Student: The target is a TetR family transcriptional regulator C-terminal domain-containing protein from an unclassified Caballeronia: MSVKPAEGTRSRDPEARKRKLIDAAIVSIGEIGYNDVTVDTISETAGISRGLIGHYFKGKDQLLLEAVKTVAAEIGASTRKAVSAAGEDAVARLYATARASFGKPAFTEAHACVWAALAGNAGWSPELTQLYHELWTGYREALARLFERAAQTRGIELDARLAALTFTHLIEGLWVGWVADSTEISRQRAESACLTYLDAIFKQP

The starting binder is an antibody Fv: VH: QVQLQQSGAELSKPGASVKMSCKASGYTFTRYFMHWIKQRPGQGLEWIGYINTGSGNTEYNQNFKDKATLTADKSSSTAYMELSSLTSEDSAVYYCARLLSGQSYWGQGTTLTVSS VL: DIQLTQSPSSLAVSAGDNVTMSCKSSQSLEYPFPDMNKLAWYQQKPGQSPKLLIYWALSRASGVPDRFTGSGSGTDFTLTISRVQVEDLAIYYCHQSLEGHTFGGGTKLEIK

Folding the sequences together gives this model.
Amino acid sequence: MSVKPAEGTRSRDPEARKRKLIDAAIVSIGEIGYNDVTVDTISETAGISRGLIGHYFKGKDQLLLEAVKTVAAEIGASTRKAVSAAGEDAVARLYATARASFGKPAFTEAHACVWAALAGNAGWSPELTQLYHELWTGYREALARLFERAAQTRGIELDARLAALTFTHLIEGLWVGWVADSTEISRQRAESACLTYLDAIFKQP
Amino acid sequence: QVQLQQSGAELSKPGASVKMSCKASGYTFTRYFMHWIKQRPGQGLEWIGYINTGSGNTEYNQNFKDKATLTADKSSSTAYMELSSLTSEDSAVYYCARLLSGQSYWGQGTTLTVSS
Amino acid sequence: DIQLTQSPSSLAVSAGDNVTMSCKSSQSLEYPFPDMNKLAWYQQKPGQSPKLLIYWALSRASGVPDRFTGSGSGTDFTLTISRVQVEDLAIYYCHQSLEGHTFGGGTKLEIK
């Protein structure tokens, strides 16, 4: 027989509370930056006590990890939808990827801030190193296959793995740049930079 | 070059404990998890758990959380696994491994024999 | 609690044959993107530590010959070895890293 303390009349779902903390972490990072986020700022945003935060997470780094996983899942779902809607043409799928990478509703300033925090901290812990490596290595491998197909379709010679590396980290650099200087780097300009890269490859005379 | 050097073979009696080591070189020890894997003679691979070598935080396969204790010493770049309350079912080769997608580095294995 | 079931448990073939072995997962291994699966294949030769062959279900690790090919997605995965050579005598394990870590029971490949 397992006995746990009773909750109040409304908040009975531990997973709902865990998700609320994750969402609060995403918002807090977007509002005040990763370095200034504390257990107190997350507690205030979520309306959840500091003690209860410790029940679900082992500290700020684990919360960042879960925030990044959540952001990655949302961006991935948005990208998947856009790529599927582009049909089977590999070139069209690459262009769809570029457009989705800066598109709403999945890509927000808060999401970009979370990603910038991951990129800046990935070399400092196994959890963050592994997450960064897995997300981008999988992404680059999928894009390399797509670039190879696109090059074959257009009858051009292309180092598909180098193109995938370039495209992936152009997107990442633009996300970081948008966070750092959003008045000079608009969403539209960032998207245009990625589309211009694809044009240089596939629209050559 | 990444290398994982494990401690030598162990002979133990039932009910005892044993602690084995895995010394890492060729990379920044605290940037990667260290995994431990069990392989009984003539049988498959069974994941024991991992340790965050920087923080000391661990995750265990449920079957091993009352059996194995993982620790790490950052200053010597060495991971440790202690097995408690030994039985004959603990007789196996034990590997440490650094596992990341596309990269896999394994120690040479430490053979543990538990006999009366 | 992700379980991996490998089949067959063993097979014996002649050098030069093509072989195929299966790994089935109790739940989908796709994450975070479609067609990216947290499944790997390892080769363990007698008396040696396991060696990574395939990661993300489809990608060959560095130094692995192109006669080793991974395929599949979701819950069903396949390792194919073309023109099997005598040095391919080993046990082959699939491995998932989506939730915790699980190895399949292995497929033993013998060369006549």
């Amino acid at each position: 027989m397992s006995v746990k303390p009773a909750e109040g009349t409304r908040s009975r779902d531990p997973e709902a509370r865990k998700r609320k903390l994750i969402d609060a972490a995403i918002v807090s990072i977007g509002e005040i930056g990763y370095n200034d986020v504390t257990v107190d700022t997350i507690s205030e945003t979520a309306g959840i006590s500091r003690g209860l935060i410790g029940h679900y997470f082992k500290g700020k780094d684990q919360l960042l990890l879960e925030a990044v996983k959540t952001v990655a899942a949302e961006i991935g779902a948005s990208t998947r939808k856009a790529v599927s809607a582009a049909g089977e043409d590999a070139v069209a799928r690459l262009y769809a990827t570029a457009r989705a990478s800066f598109g709403k509703p999945a890509f927000t300033e808060a999401h970009a801030c979370v990603w910038a925090a991951l990129a800046g901290n990935a070399g400092w812990s196994p959890e963050l190193t592994q997450l960064y490596h897995e997300l981008w290595t999988g992404y680059r491998e999928a894009l390399a296959r797509l670039f190879e197909r696109a090059a074959q379709t257009r009858g051009i010679e292309l180092d598909a793995r180098l193109a995938a590396l370039t495209f992936t980290h152009l997107i990442e650099g633009l996300w970081v740049g948008w966070v750092a200087d959003s008045t000079e780097i608009s969403r539209q300009r960032a998207e245009s930079a990625c589309l211009t890269y694809l044009d240089a490859i596939f629209k050559q005379p | 070059q990444v290398q994982l050097q494990q401690s030598g073979a162990e002979l133990s009696k039932p009910g005892a404990s044993v602690k084995m080591s895995c010394k890492a070189s060729g990379y920044t020890f605290t940037r990667y998890f260290m995994h431990w894997i069990k392989q009984r003679p003539g049988q498959g691979l069974e994941w024991i758990g991992y340790i965050n070598t920087g923080s000391g935080n661990t995750e265990y396969n449920q079957n091993f959380k009352d059996k194995a204790t993982l620790t790490a010493d950052k200053s010597s770049s060495t991971a440790y696994m202690e097995l408690s309350s030994l039985t004959s079912e603990d007789s196996a080769v034990y590997y440490c491994a650094r596992l990341l997608s596309g990269q896999s580095y394994w120690g040479q294995g430490t053979t543990l024999t538990v006999s009366s | 609690d992700i379980q991996l079931t490998q089949s067959p448990s063993s097979l014996a073939v002649s050098a030069g044959d093509n072989v195929t072995m299966s790994c089935k997962s109790s739940q989908s291994l796709e994450y975070p993107f479609p067609d990216m699966n947290k499944l790997a294949w390892y080769q363990q030769k007698p008396g040696q530590s396991p060696k990574l062959l395939i990661y993300w279900a489809l990608s060959r690790a560095s130094g692995v010959p192109d006669r080793f090919t991974g395929s599949g997605s979701g819950t069903d995965f396949t390792l194919t070895i073309s023109r099997v050579q005598v040095e391919d005598l080993a046990i082959y394990y699939c491995h998932q890293s989506l939730e915790g870590h699980t190895f399949g029971g292995g497929t033993k490949l013998e060369i006549k």

Where do they meet?

Tutor: On a mostly helical surface. The heavy chain sits near target residues 123 to 133, while the light chain covers 134 to 145 and reaches Gly76 and Arg80. Numbering runs sequentially along each chain; binder residues are labelled heavy or light, and the rest are the target's. Every structure and outcome here is computed, with no measurements behind it.

Student: Should the light L58D mutant bind worse than the starting design?

Tutor: Yes, far worse, by prediction. Light Leu58, in CDR-L2, rests against Arg145, and with aspartate the complex cannot be placed reliably. An opposite charge looks attractive, but arginine also has a hydrocarbon stem, which leucine probably covers better.

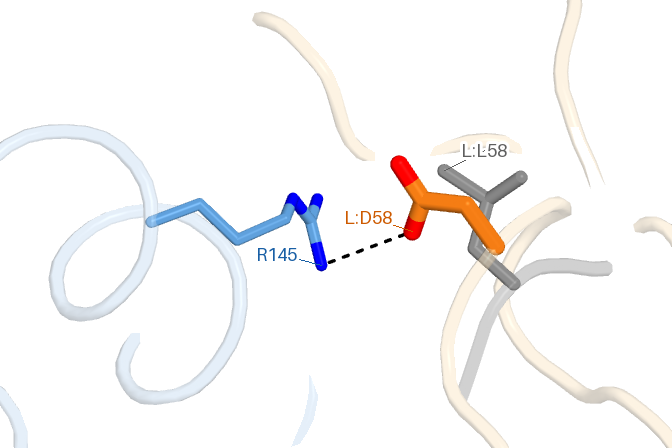
Light L58D beside Arg145, with the old side chain gray, the new one orange and target residues blue. Only one of the repeated predictions is pictured each time, with dashes for its possible hydrogen bonds; the discussion ignores those that don't recur across predictions.

Student: Is the binder improved by heavy N52R?

Tutor: It appears not; predicted binding worsens greatly. Heavy Asn52, in CDR-H2, lies against Pro126 and Glu127 and hydrogen-bonds to the latter. Arginine leaves no dependable binding mode. Although its charge complements Glu127, it may be too long to replace that close contact.

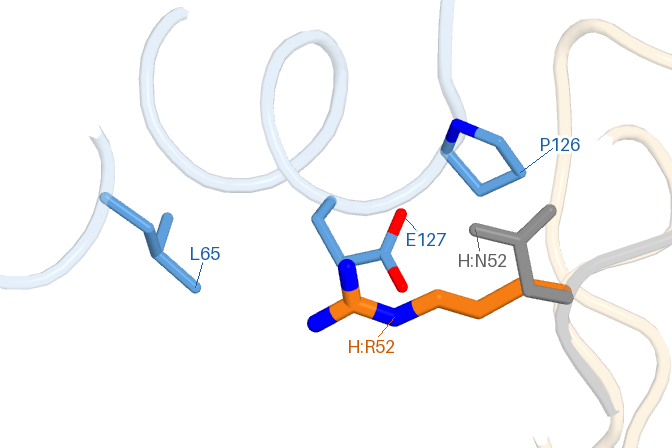
Heavy N52R, laid onto the earlier design's pose, with Leu65, Pro126 and Glu127.

Student: Is heavy S101R a gain-of-affinity substitution?

Tutor: No, it reduces predicted affinity. Heavy Ser101, in CDR-H3, makes a backbone hydrogen bond with His133, and the mutant's placement is uncertain. A bulky side chain may keep the loop from approaching so closely.

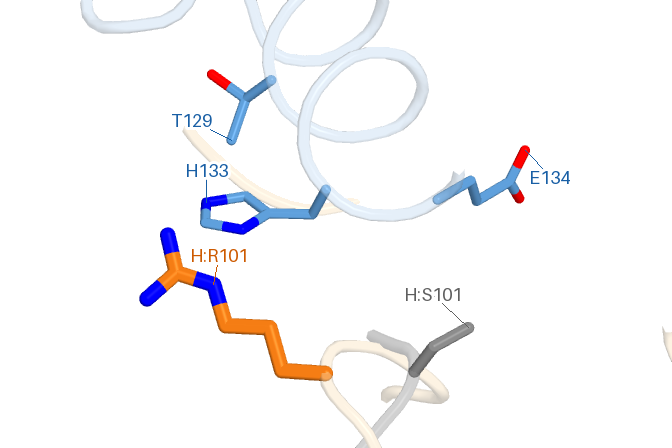
Heavy S101R with Thr129, His133 and Glu134.

Student: Would heavy F33K weaken binding?

Tutor: Yes, it is expected to bind far worse. Heavy Phe33, in CDR-H1, spreads its ring over Pro126, Glu127 and Gln130, whereas lysine yields no trustworthy complex. I infer that a broad, flat surface matters more here than a charge to pair with Glu127.

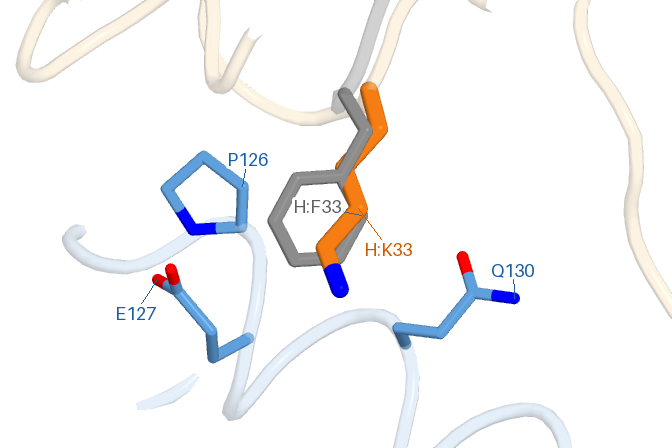
Heavy F33K with Pro126, Glu127 and Gln130.

Student: Does light F33H improve the binder?

Tutor: Apparently not; modelled binding falls sharply. Light Phe33, in CDR-L1, nestles against Gly76 and Tyr139. Glycine's lack of a side chain leaves room for a ring, but the smaller, more polar histidine probably suits this spot poorly, and no convincing arrangement emerges.

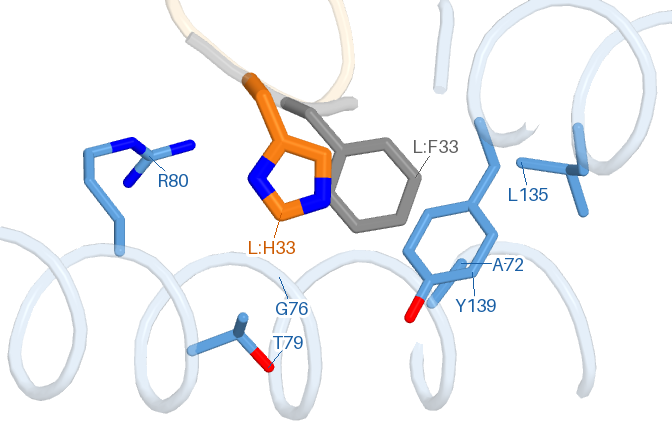
Light F33H among Ala72, Gly76, Thr79, Arg80, Leu135 and Tyr139.

Student: Does light S59M gain affinity?

Tutor: No, predicted affinity drops. Light Ser59, in CDR-L2, only grazes Glu141 and Arg145, yet methionine leaves the docking in doubt. A longer, nonpolar side chain may fit badly beside these charged residues.

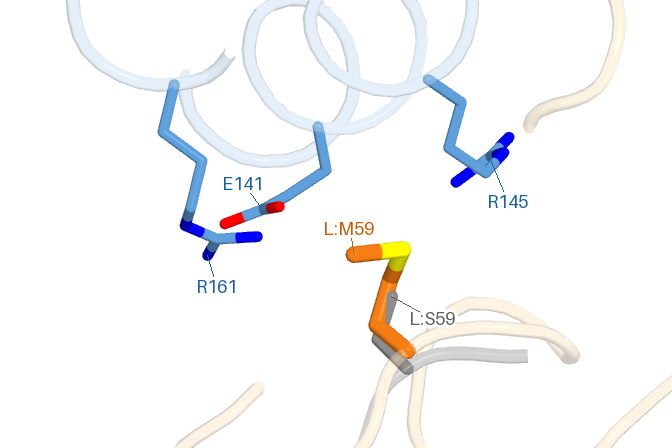
Light S59M with Glu141, Arg145 and Arg161.

Student: Should the light D35N mutant bind worse than the start?

Tutor: No, it should bind about the same. Light Asp35, in CDR-L1, brushes Arg145, and asparagine brushes Ala142 instead, so the charge seems to matter little in this design. Elsewhere, light Glu30 gains a salt bridge with Arg80 and light Tyr31 meets Lys69, without net benefit. We stay with the starting design.

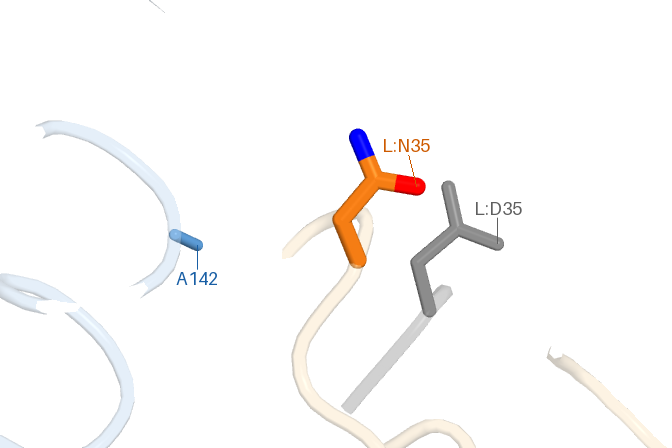
Light D35N beside Ala142.

Student: Is the binder improved by heavy R31L?

Tutor: It appears so; predicted binding strengthens, making this the best design so far. Heavy Arg31, in CDR-H1, packs against Gly123, while leucine only skims Gly123, Pro126 and Thr129. Light Glu30 and light Tyr31 gain the same contacts as in light D35N, where they brought no advantage, so the contacts do not really explain the gain. Perhaps a shorter, uncharged residue is easier to accommodate beside this target loop.

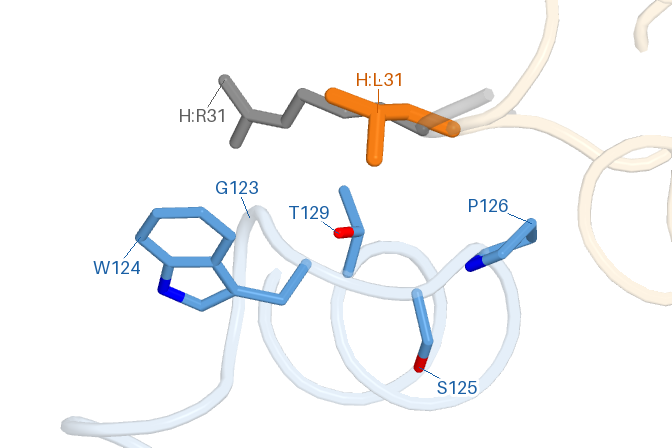
Heavy R31L with Gly123, Trp124, Ser125, Pro126 and Thr129.

Student: With heavy Leu31 carried forward, is light S59W a gain-of-affinity substitution?

Tutor: No, computed affinity falls a long way. In this background light Ser59 hydrogen-bonds to Glu141 and Arg145 and sits snugly against Glu141. Tryptophan removes the hydroxyl and adds bulk, and the fit becomes unreliable. Together with methionine, it suggests that this position needs something small and polar.

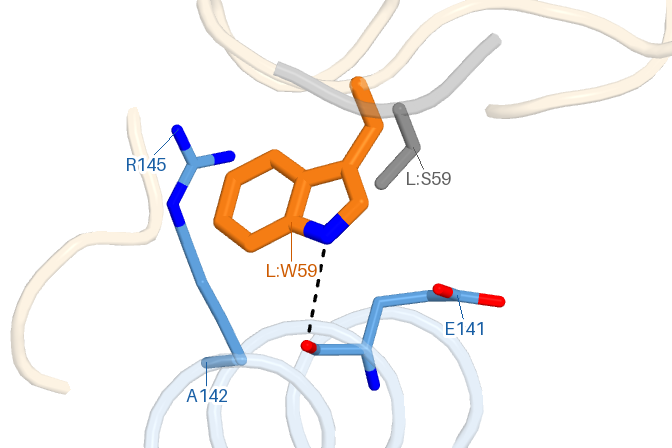
Light S59W with Glu141, Ala142 and Arg145.

Student: Should heavy L100M bind worse than the best design so far?

Tutor: No, the prediction is about level. Heavy Leu100, in CDR-H3, contacts Gln130, His133 and Glu134. Methionine keeps Gln130 and His133, while heavy Asn52 gains packing against Glu127. A hydrophobic side chain of similar size seems to do the same job, and leucine stays.

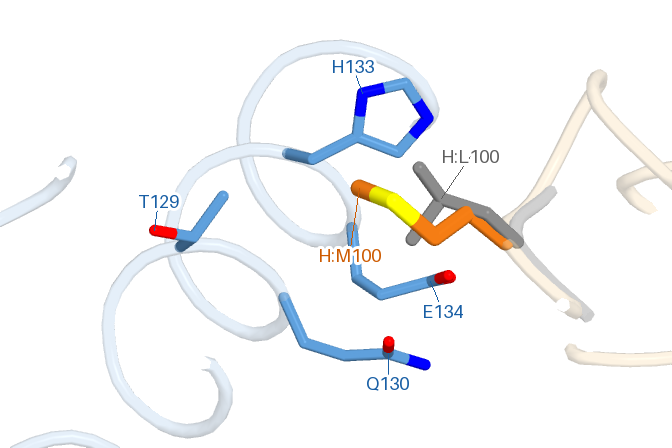
Heavy L100M with Thr129, Gln130, His133 and Glu134.

Student: Is light P34F an improvement?

Tutor: It appears so; modelled binding is stronger. Light Pro34, in CDR-L1, lies against Thr79 and Arg80, whereas phenylalanine reaches Leu135, Gly138 and Tyr139. Light Phe33 picks up Ala72, light Met36 picks up Ala142, and light Lys38 forms a salt bridge with Glu134. Light Glu30 loses its bridge to Arg80, and light Tyr31 leaves Lys69. Covering more nonpolar surface plausibly outweighs those losses, and this becomes the best design so far.

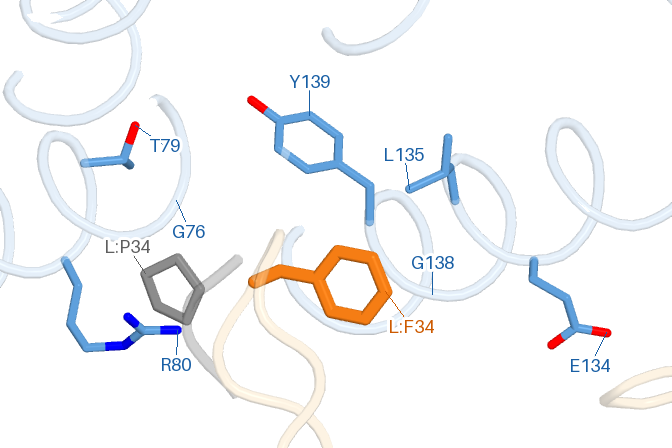
Light P34F with Gly76, Thr79, Arg80, Glu134, Leu135, Gly138 and Tyr139.

Student: Does adding light P32I raise affinity?

Tutor: Yes, predicted affinity improves, and we keep it. Light Pro32, in the same loop, makes only glancing contact with Arg80. Isoleucine packs against Ala72 and Leu135 and makes a backbone hydrogen bond with Arg80. Light Phe33 moves from Ala72 to Gly76, and both it and light Phe34 trade Leu135 for Thr79. Replacing proline probably lets the loop resettle, with isoleucine covering the patch the rings vacate.

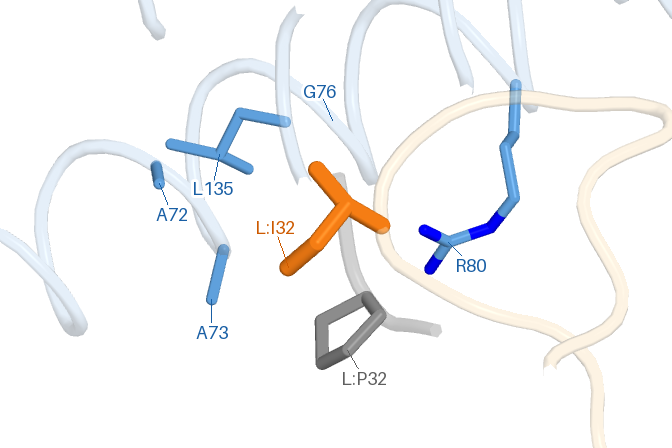
Light P32I with Ala72, Ala73, Gly76, Arg80 and Leu135.

Student: Should heavy Y32P bind worse than that design?

Tutor: Yes, far worse in the prediction. Heavy Tyr32, in CDR-H1, leans on Thr129, and the proline mutant has no well-defined position on the target. Proline removes the ring and constrains the backbone, which might also displace neighbouring heavy Phe33.

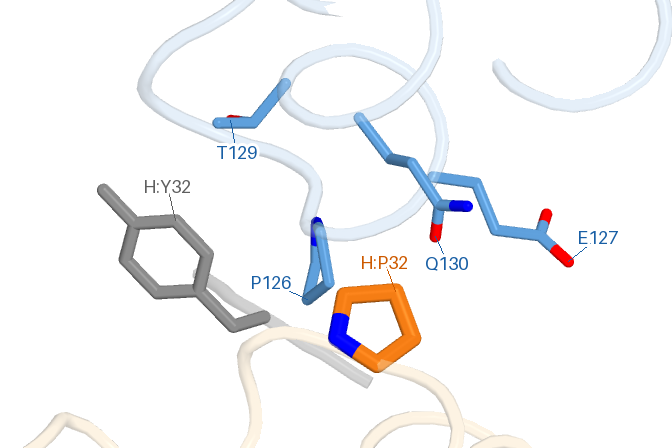
Heavy Y32P with Pro126, Glu127, Thr129 and Gln130.

Student: Is the binder improved by heavy L100G?

Tutor: It appears not; expected binding is much weaker. Heavy Leu100 now packs against Gln130 and His133, and with glycine the complex is unresolved. Since methionine was tolerated, the position probably needs a side chain that fills this space, though glycine may also loosen the loop.

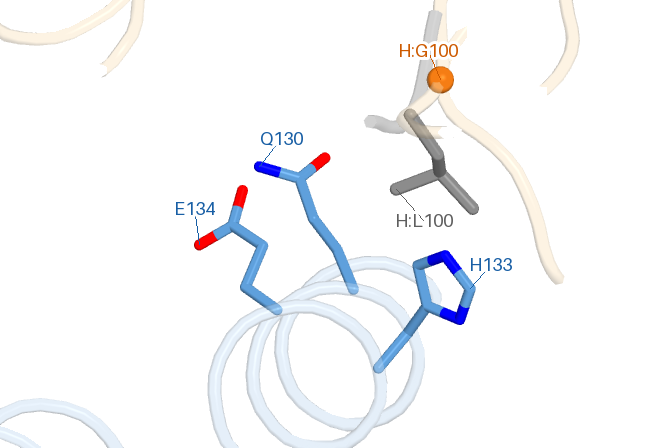
Heavy L100G with Gln130, His133 and Glu134.

Student: Is light I32S a gain-of-affinity substitution?

Tutor: No, it lowers predicted affinity. Serine keeps the backbone hydrogen bond with Arg80 but gives up isoleucine's packing on Ala72 and Leu135. Light Phe33 exchanges Thr79 and Trp136 for Leu135, light Phe34 exchanges Leu146 for Tyr139, and light Asp35 gains a salt bridge with Arg80. This suggests that isoleucine's nonpolar bulk contributes, beyond simply replacing proline.

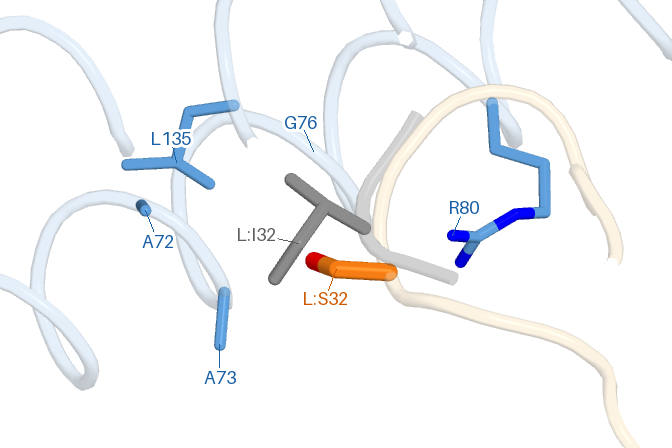
Light I32S with Ala72, Ala73, Gly76, Arg80 and Leu135.

Student: Should the heavy N52E mutant bind worse than the best design so far?

Tutor: Yes, it is predicted to bind worse. Heavy Asn52 touches Pro126 and hydrogen-bonds to Glu127. Glutamate still touches Glu127 but loses that bond and brings like charges together; light Tyr31 also loses contact with Glu134. With arginine disfavored too, a compact, neutral hydrogen-bond donor seems the best match.

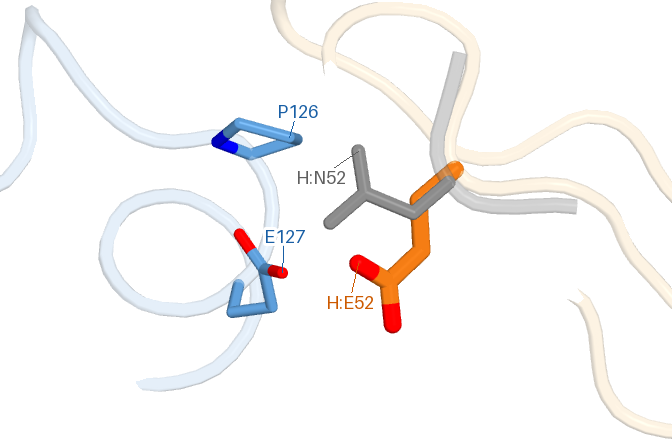
Heavy N52E with Pro126 and Glu127.

Student: Which design comes out best overall?

Tutor: The one combining heavy R31L, light P34F and light P32I. It is predicted to bind far better than the start, with a confidently modelled interface. Its sequence is: VH: QVQLQQSGAELSKPGASVKMSCKASGYTFTLYFMHWIKQRPGQGLEWIGYINTGSGNTEYNQNFKDKATLTADKSSSTAYMELSSLTSEDSAVYYCARLLSGQSYWGQGTTLTVSS VL: DIQLTQSPSSLAVSAGDNVTMSCKSSQSLEYIFFDMNKLAWYQQKPGQSPKLLIYWALSRASGVPDRFTGSGSGTDFTLTISRVQVEDLAIYYCHQSLEGHTFGGGTKLEIK

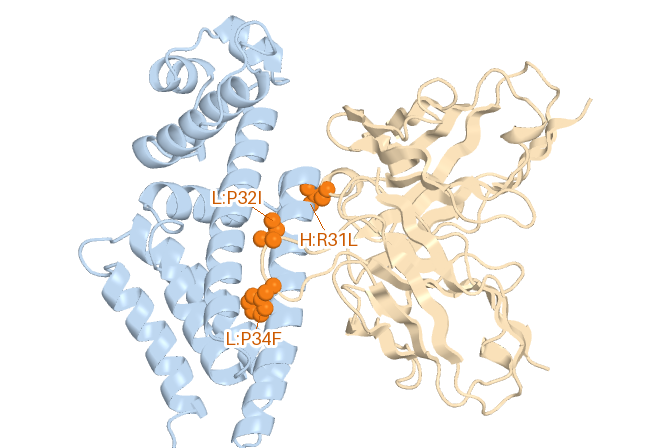
The whole final complex, with the target pale blue, the binder pale orange and side chains that differ from the start as orange spheres.

Student: What does this target want from a binder?

Tutor: The predictions favor a hydrophobic CDR-L1. Light Ile32 covers Ala72 and Leu135; light Phe33 lies against Ile75, Gly76, Thr79, Trp136 and Tyr139; and light Phe34 ends up against Thr79, Val83, Ala142, Leu143 and Leu146. On the heavy chain, they favor leucine over arginine at 31, aromatic rings at 32 and 33 for the surface from Pro126 to Gln130, and leucine or methionine at 100 against Gln130 and His133.

Around the target's charged residues, they favor light Leu58 against Arg145 and small polar side chains: heavy Asn52 for Glu127, heavy Ser101 for His133 and Glu134, and light Ser59 for Glu141 and Arg145. They argue against enlarging those small residues, replacing hydrophobic contacts with polar residues, proline or glycine, and adding a charge merely because the target has an opposite one nearby.